Mutating a minibinder against an Acetobacter oxidoreductase

The target was an NAD(P)-dependent oxidoreductase from Acetobacter sp., or possibly one domain of that enzyme.

Target sequence: GRVGVMGLGSLGAYVAQKLADWGFVVSGWSRTPKKLEGIACHDGAEQFPAFVAENNILVCLLPETPLTRGLLTHDVFSALRRPSGLVNVARGPLVVEADLLRALEDGSLDGAVLDVFDHEPLPETSPLWQAPRTIITPHVASEASREARVAQVVATIAALERGENVALRYDPERGY

The starting design was a 64-residue minibinder: MLRVKRFRIPNGTRWAAFEEEDDDGEEYDMAFLRLRDGEDSDEAVRAKWEEYYERVVEAERAAQ

Co-folded model of the target and the binder:
């Protein structure tokens, strides 16, 4: 499928290049112009919806800023090519959580892999634990090497493309 | 001040890009919302922004 990388800073550029090396059709989006060999780079507000519409899977690596909070809405998820997927390994507040839940429930988004949340650790009562076609991982990305983060992203894309449900459960009573 | 730009992308869908600016011209609170049939007036577009903003506030409240 087609993979769109949101955020083309040092980590995002590395992830995009490695995904392209592994044979994915990769494009990227950033607020300001960037150039990466072999990767279509989009920039700015007016190119964002078209960038979304060209891709099956969004990989979010944007920092949390006033301009990026709440960027990922039901409208954005619905605009992806089908089968669609979200991989969020950046920050929880980039996603409007109610919108993500609605998109997973109504089928507008076909799958998600979430490593980050608005409230961490993810509360036991969160409806995200029961969201369809959703893989929840422990918050491990913040301590991972760049190589480990790329491997995580590649593995999660592969799982989404296979429809594989690999849920990792946190037991808050055990503290992990 | 809320700025709104409307545009159509190549697949034919219509969108509004929203941006707020503070008194110093610093941009914040950016969003992209799909404009559907009947959502053409300035009032309808503003209402979409307000509904979105309420959802962002609700998400922040739930996170605390």
């Amino acid at each position: 499928g087609r993979v769109g990388v949101m955020g083309l800073g040092s980590l995002g550029a590395y992830v995009a290049q490695k995904l392209a090396d592994w044979g994915f059709v990769v494009s990227g989006w950033s607020r300001t112009p960037k150039k990466l060999e072999g990767i279509a780079c989009h920039d700015g507000a007016e190119q964002f919806p078209a960038f979304v519409a060209e891709n099956n899977i969004l990989v979010c690596l944007l920092p949390e800023t006033p301009l990026t909070r709440g960027l990922l809405t039901h409208d954005v998820f619905s605009a992806l090519r089908r089968p669609s997927g979200l991989v969020n390994v950046a920050r929880g507040p980039l996603v409007v959580e109610a919108d993500l839940l609605r998109a997973l429930e109504d089928g507008s988004l076909d799958g998600a892999v979430l490593d980050v949340f608005d409230h961490e650790p993810l509360p036991e009562t969160s409806p995200l634990w029961q969201a369809p076609r959703t893989i929840i991982t422990p918050h491990v990305a913040s301590e991972a090497s760049r190589e480990a983060r790329v491997a995580q992203v590649v593995a999660t894309i592969a799982a989404l493309e296979r429809g594989e449900n690999v849920a990792l459960r946190y037991d808050p009573e055990r503290g992990y | 001040m809320l700025r709104v730009k409307r545009f159509r992308i190549p697949n034919g869908t219509r969108w509004a890009a929203f941006e707020e600016e503070d008194d110093d011209g610093e941009e914040y609170d950016m969003a992209f919302l799909r404009l559907r049939d009947g959502e053409d007036s300035d009032e309808a577009v503003r209402a979409k922004w307000e509904e979105y903003y309420e959802r962002v506030v609700e998400a922040e409240r739930a996170a605390q």

The site on the target combined helices and loops. Its helical part offered a largely nonpolar patch, including Ala45, Phe48, Pro49, Ala50 and Ala79, along with the acidic Glu46, Asp75 and Asp99. Loops supplied Pro66, Leu67, Gly70, Leu71 and Thr73, among others. The binder met this surface mainly with three strands and a helix.

Every structure and every effect on binding described here came from a prediction model, so each is an informed guess and none is a measurement. Each mutant was made from the best design so far, called the incumbent, and compared with it.

1. The mutant assessed first changed Val56 to Glu in the binder's helix, and its predicted binding was weaker than the incumbent's. The valine had only grazed the target's Gly70 and Val96. With glutamate, the model could not place the binder with confidence, so there were no new contacts to inspect. A charged group may have been unwelcome beside these nonpolar residues, where it could lose surrounding water without gaining a partner. The starting design remained the incumbent.

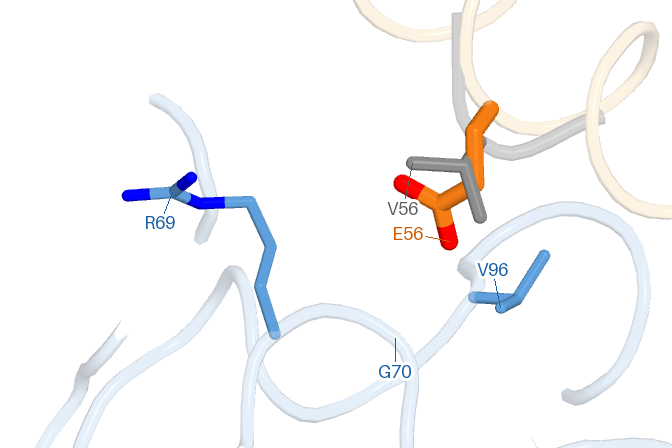
Val56 to Glu near the target's Arg69, Gly70 and Val96, with the old side chain in gray, the new one in orange and target residues in blue. Here and below, any dashes link polar atoms that lie close in one sampled model; the text goes by what most predictions agree on, which may be fewer bonds.

2. Once Leu33 to Ile and Lys48 to Arg were made together, the modelled interaction with the target was undermined. Binder position 33, in the third strand, brushed the target's Asp75 both before and after. In the helix, Arg48 formed a salt bridge with Asp75, which the lysine had scarcely reached, but the binder's Arg36 lost its own bridge to that aspartate. The new ion pair thus seemed to replace an existing one. Neither mutation was tested alone, and neither was kept.

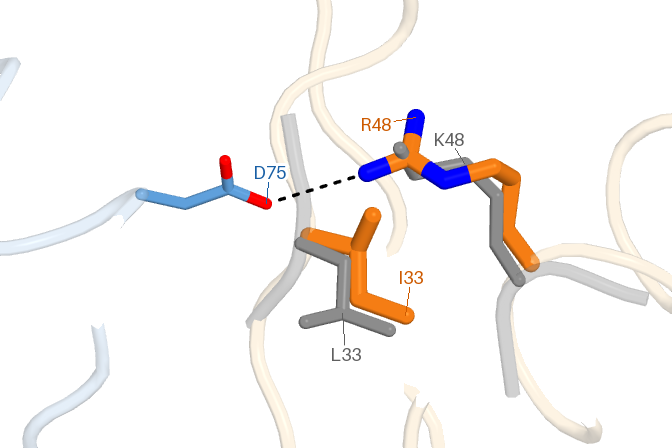
Lys48 to Arg and Leu33 to Ile, shown with the target's Asp75.

3. Predicted binding after Phe32 to Pro was about the same. From the binder's third strand, the phenylalanine had rested against the target's Ala45, Phe48, Pro49 and Leu71, whereas proline reached only Phe48 and Pro49. Proline usually suits strands poorly because it lacks a backbone NH, so this tolerance was notable and suggested that the large aromatic ring was dispensable. The incumbent stayed.

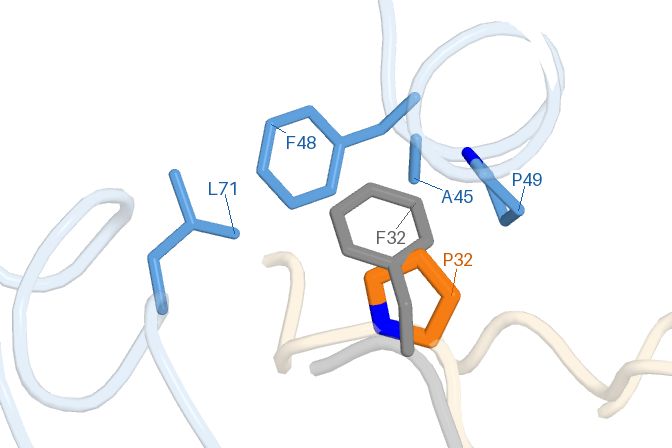
Phe32 to Pro beside the target's Ala45, Phe48, Pro49 and Leu71.

4. The thing to know about Ile9 to Thr is that it greatly weakened the predicted interaction. The isoleucine, in the binder's first strand, had lain against the target's Pro49 and Ala50, and the mutant yielded no reliable bound arrangement. Threonine keeps a branched shape but is smaller and carries a hydroxyl. The likely lesson was that this patch needed hydrocarbon cover and offered little to a polar group. Ile9 was retained.

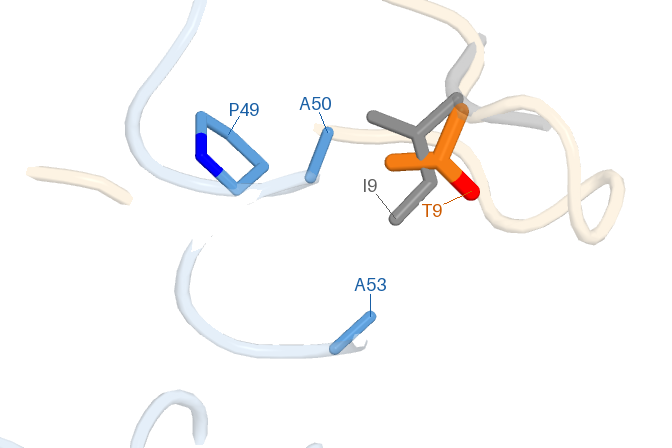
Ile9 to Thr near the target's Pro49, Ala50 and Ala53.

5. Per the model, binding after Arg34 to Tyr moved downward relative to the incumbent. This arginine in the binder's third strand had pressed against the target's Asp75 and hydrogen-bonded to it through its own backbone. With tyrosine, the binder's placement became uncertain. A rigid ring may have been hard to accommodate beside the aspartate, though no dependable structure was available to show it. The mutation was dropped.

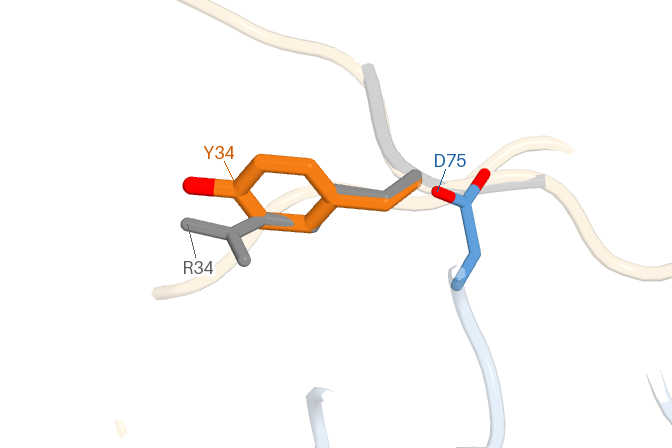
Arg34 to Tyr next to the target's Asp75.

6. For the Val56 to Ser mutant, computed binding was on par with the incumbent's. The binder's new serine settled against the target's Val96, which the valine had only skimmed, while the binder's Ala63 lost its packing on the target's Asp118. Read beside the glutamate mutant, this suggested that the position accepted a small, neutral polar group more readily than a longer, charged one. Val56 stayed in place.

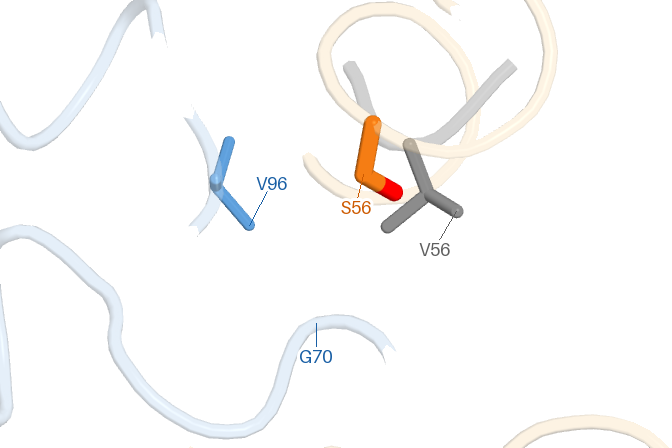
Val56 to Ser, shown with the target's Gly70 and Val96.

7. With Glu27 to Tyr made, the predicted interaction was preserved at about the incumbent's level. This binder loop position had only a glancing contact with the target's Leu67, whichever residue it held. An aromatic ring can pack well on leucine, but this one did not come to rest there, which may explain why little changed. It was not adopted.

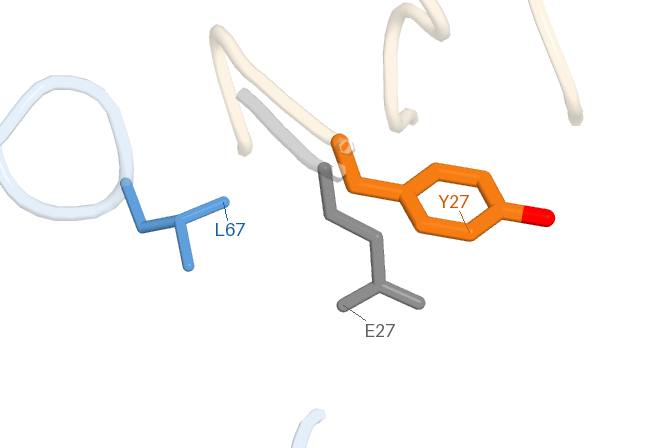
Glu27 to Tyr near the target's Leu67.

8. Binding after Asp29 to Arg was predicted to be stronger. The aspartate, in the binder's third strand, had shared a backbone-to-backbone hydrogen bond with the target's Pro66. The arginine merely brushed Pro66, and the binder's Tyr52 also stopped packing on the target's Gly70, so the contacts did not explain the gain. Swapping a negative charge for a positive one might have suited a site with several acidic residues, but no salt bridge appeared to support that idea. This mutant became the incumbent.

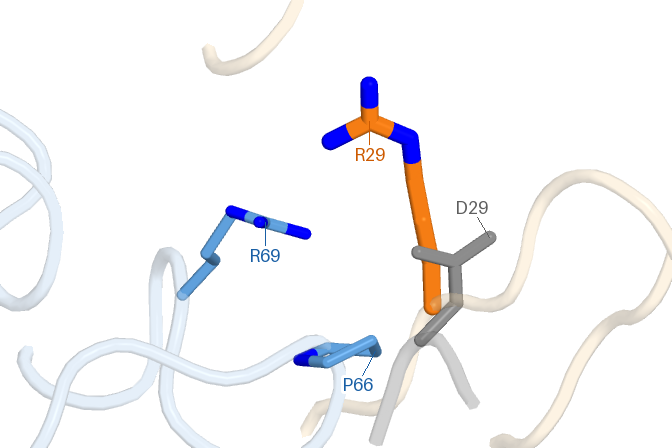
Asp29 to Arg beside the target's Pro66 and Arg69.

9. Taken together, Trp15 to Phe and Tyr52 to Lys sharply weakened the modelled interaction. In the binder's second strand, Trp15 had spanned the target's Pro49, Asp75 and Ala79. In its helix, Tyr52 had leaned on the target's Thr73 and hydrogen-bonded to the backbone of Gly70. The model found no trustworthy position for the double mutant. Both large rings had been altered at once, so the loss could not be assigned to either, and the incumbent stood.

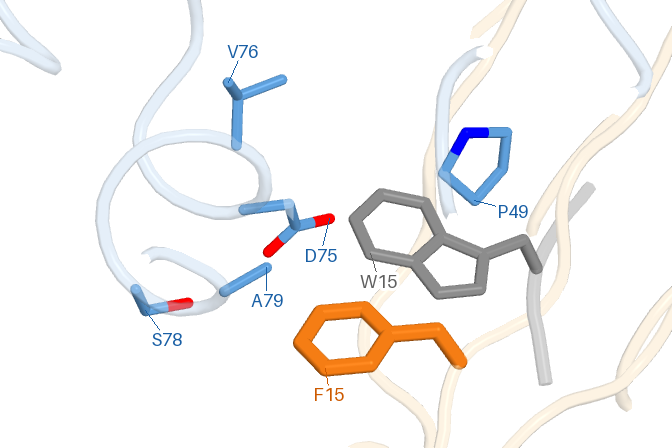
Trp15 to Phe among the target's Pro49, Asp75, Val76, Ser78 and Ala79.

10. According to the model, Asn11 to Lys with Trp15 to Val sent binding far below the incumbent's. The binder's loop residue 11 lost its faint touch on the target's Ala53, and Val15 reached Pro49 but no longer Asp75 or Ala79. The binder also shifted: its Ile9 moved from the target's Ala50 to Ala53, its Phe32 left Ala45 and its Tyr28 left Pro66, while its Glu19 and Tyr28 picked up the target's Ala45 and Arg31, respectively. Valine was plausibly too small to stand in for tryptophan, although the lysine may have contributed. Both mutations were discarded.

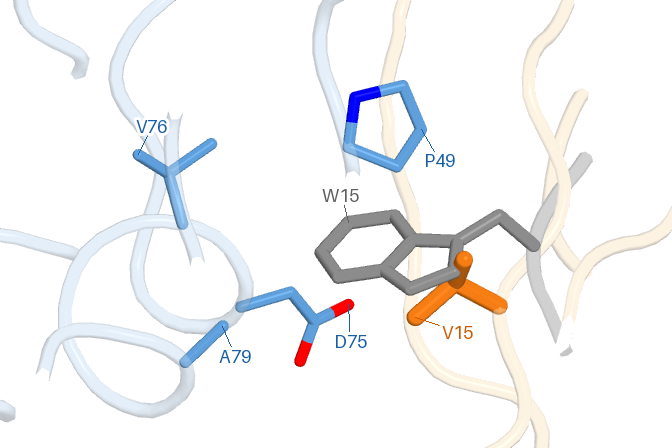
Trp15 to Val, shown with the target's Pro49, Asp75, Val76 and Ala79.

11. Assessed alone, Trp15 to Tyr gave predicted binding comparable to the incumbent's. The tyrosine kept the packing on the target's Asp75 and Ala79 and added a hydrogen bond to the Asp75 backbone, but gave up Pro49. The binder shifted here too. Its Ala17 now covered Pro49, its Ile9 traded the target's Pro49 and Ala50 for Ala53 and Ala79, and its Tyr28 left Pro66. A large ring with a polar group therefore seemed workable at position 15, given some rearrangement. The incumbent kept its tryptophan.

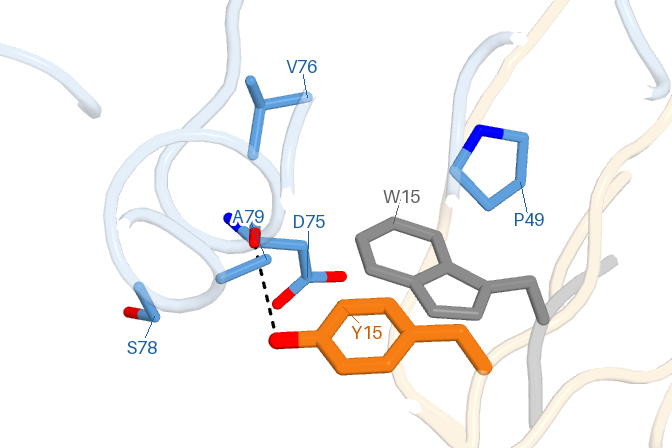
Trp15 to Tyr among the target's Pro49, Asp75, Val76, Ser78 and Ala79.

12. Once Arg55 to Asn was made, the computed interaction suffered. From the binder's helix, the arginine had packed against the target's Asp99 and formed a salt bridge with it, despite lying near the like charge of the target's Arg102. The shorter, neutral asparagine made no lasting contact. Keeping the bridge was apparently worth more than relieving any repulsion, and Arg55 was retained.

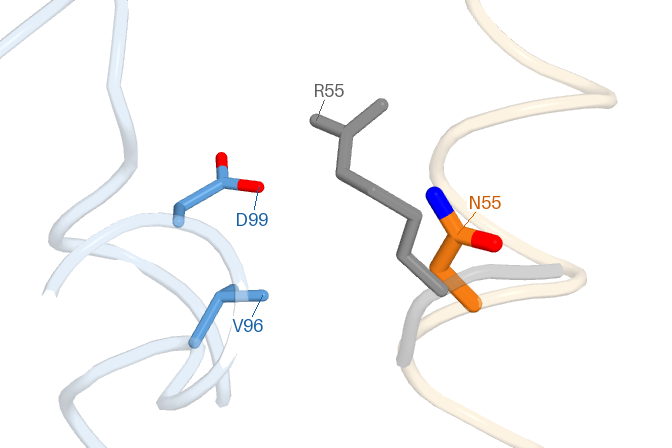
Arg55 to Asn near the target's Val96 and Asp99.

13. Predicted binding after Arg34 to Tyr combined with Val56 to Ile was much weaker. The binder's Tyr34 maintained the backbone hydrogen bond and packing with the target's Asp75, while Ile56 lightly touched Gly70 as well as Val96. These near-identical contacts did not account for the drop. Tyrosine at position 34 had already fared poorly by itself, making it a suspect, but the isoleucine's share was unknown. The incumbent was unchanged.

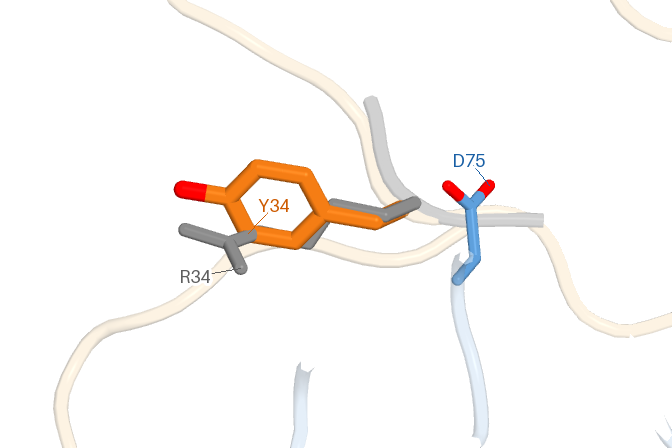
Arg34 to Tyr, shown with the target's Asp75.

14. The thing to know about Arg34 to Lys paired with Tyr52 to Val is that it greatly weakened the modelled interaction. Lys34 engaged the target's Asp75 as the arginine had, but Val52 lost both the hydrogen bond to Gly70 and the packing on Thr73. Elsewhere, the binder's Tyr28 exchanged packing on the target's Pro66 for a backbone hydrogen bond with Leu67, and its Met30 and Val56 gained contact with Ala45 and Gly70, respectively. Losing the tyrosine's reach and hydroxyl was the likelier cause, though it was not isolated. Neither mutation was carried forward.

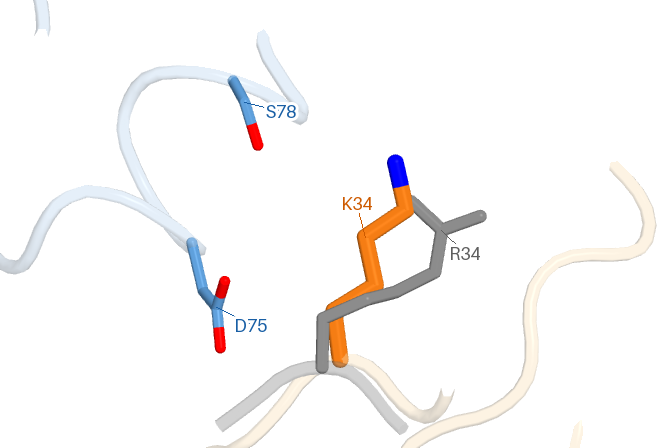
Arg34 to Lys beside the target's Asp75 and Ser78.

15. Per the model, binding moved upward after Glu27 to Val together with Arg34 to Ala. In the binder's loop, valine packed on the target's Leu67, where the glutamate had made no stable contact. Ala34 kept the packing and hydrogen bond with the target's Asp75, since a backbone bond needs no long side chain. The binder's Tyr52 regained its packing on Gly70, while its Tyr28 lost contact with Leu67. A better nonpolar match at position 27, less bulk at position 34, or both could have helped. The double mutant became the incumbent.

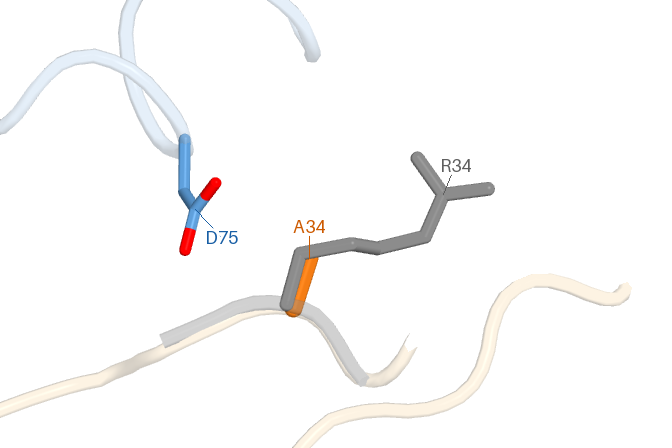
Arg34 to Ala next to the target's Asp75.

16. The Phe32 to Val mutant had stronger predicted binding than the incumbent. The binder's valine still packed on the target's Ala45, Phe48 and Pro49, giving up Leu71. Valine favors strands and, unlike the proline tried earlier, retained Ala45. A compact side chain may have fitted this patch more comfortably, although the contacts alone did not establish why. This mutant took over as the incumbent.

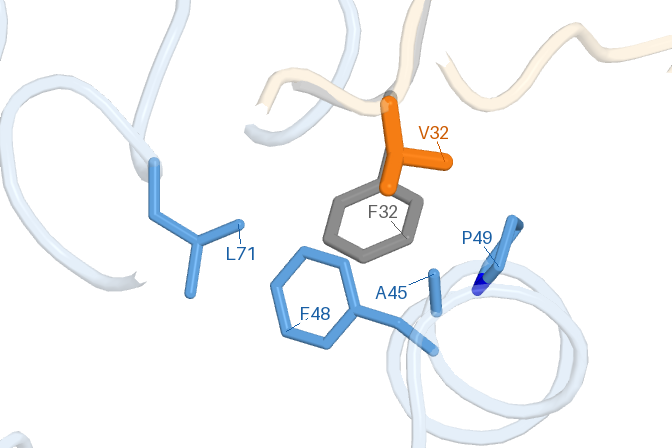
Phe32 to Val beside the target's Ala45, Phe48, Pro49 and Leu71.

17. When Lys5 to Gln and Glu60 to Ser were made, the predicted interaction was severely undermined. In the binder's first strand, Lys5 had packed on the target's Glu46 and formed a salt bridge with it, whereas glutamine offered only a hydrogen bond. In the helix, Ser60 lost the glutamate's marginal contact with the target's Arg69. Each mutation removed a charge near an opposite one. The broken Glu46 bridge was the more obvious loss, but the pair could not be separated, and both were rejected.

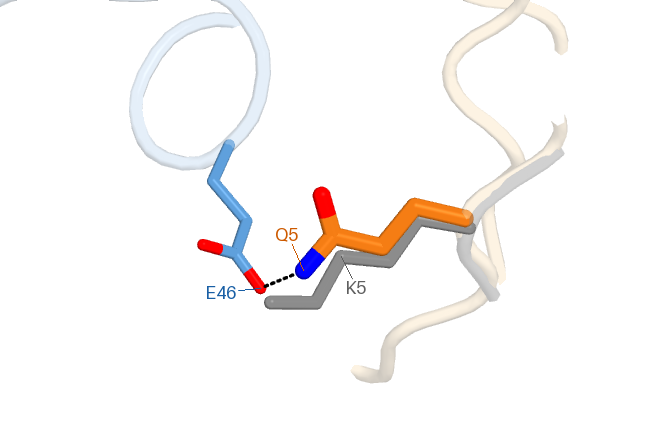
Lys5 to Gln, shown with the target's Glu46.

18. Binding after Asn11 to Arg was computed to be weaker. Both residues at this binder loop position just skimmed the target's Ala53, so the contacts offered no explanation. The target's Arg81 lay in the vicinity, and charge repulsion was a possibility that would also fit the earlier mutant carrying lysine here. Asn11 was kept.

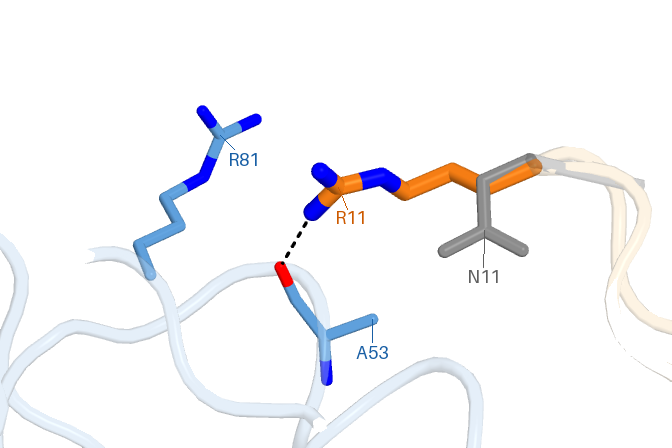
Asn11 to Arg near the target's Ala53 and Arg81.

The best design overall was mutant 16, which carried Asp29 to Arg, Glu27 to Val, Arg34 to Ala and Phe32 to Val. Its predicted binding was far better than the starting design's, and its interface was modelled with confidence. In that model, the salt bridge to the target's Asp75 came from the binder's Lys48 in place of Arg36.

Final sequence: MLRVKRFRIPNGTRWAAFEEEDDDGEVYRMAVLALRDGEDSDEAVRAKWEEYYERVVEAERAAQ

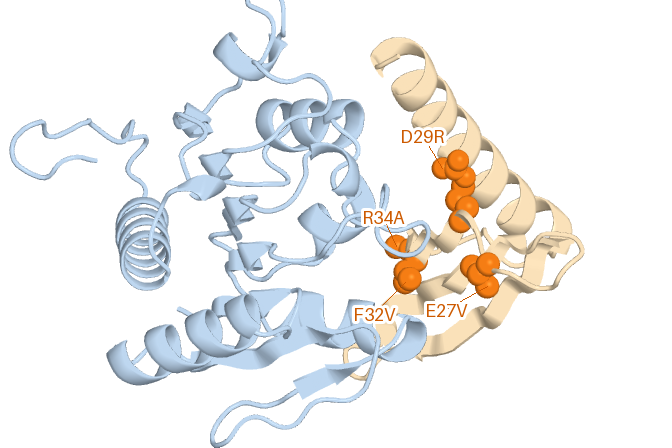
The whole final complex, with the target in pale blue, the binder in pale orange and the side chains that differ from the start as orange spheres.

For this target, the predictions favored nonpolar cover over the helical patch around Pro49. The binder supplied it with Phe7, Ile9, a compact valine at position 32 and a large ring at position 15, where tryptophan and tyrosine did about equally well. The target's Leu67 was covered by the binder's Met30 and Val27, and its Gly70 backbone and Thr73 by the binder's Tyr52.

The predictions also favored positive side chains facing the target's acids: Lys5 at Glu46, Arg55 at Asp99 and, in the final model, Lys48 at Asp75. Binder position 34 bonded to Asp75 through its backbone, so alanine sufficed, and arginine was preferred to aspartate at position 29 for reasons that stayed unclear. The binder mutations to avoid, judging by single mutants, were threonine at 9, arginine at 11, tyrosine at 34, asparagine at 55 and glutamate at 56. Shrinking Trp15 to phenylalanine or valine, replacing Tyr52 and neutralizing Lys5 also looked risky, though that evidence came only from double mutants.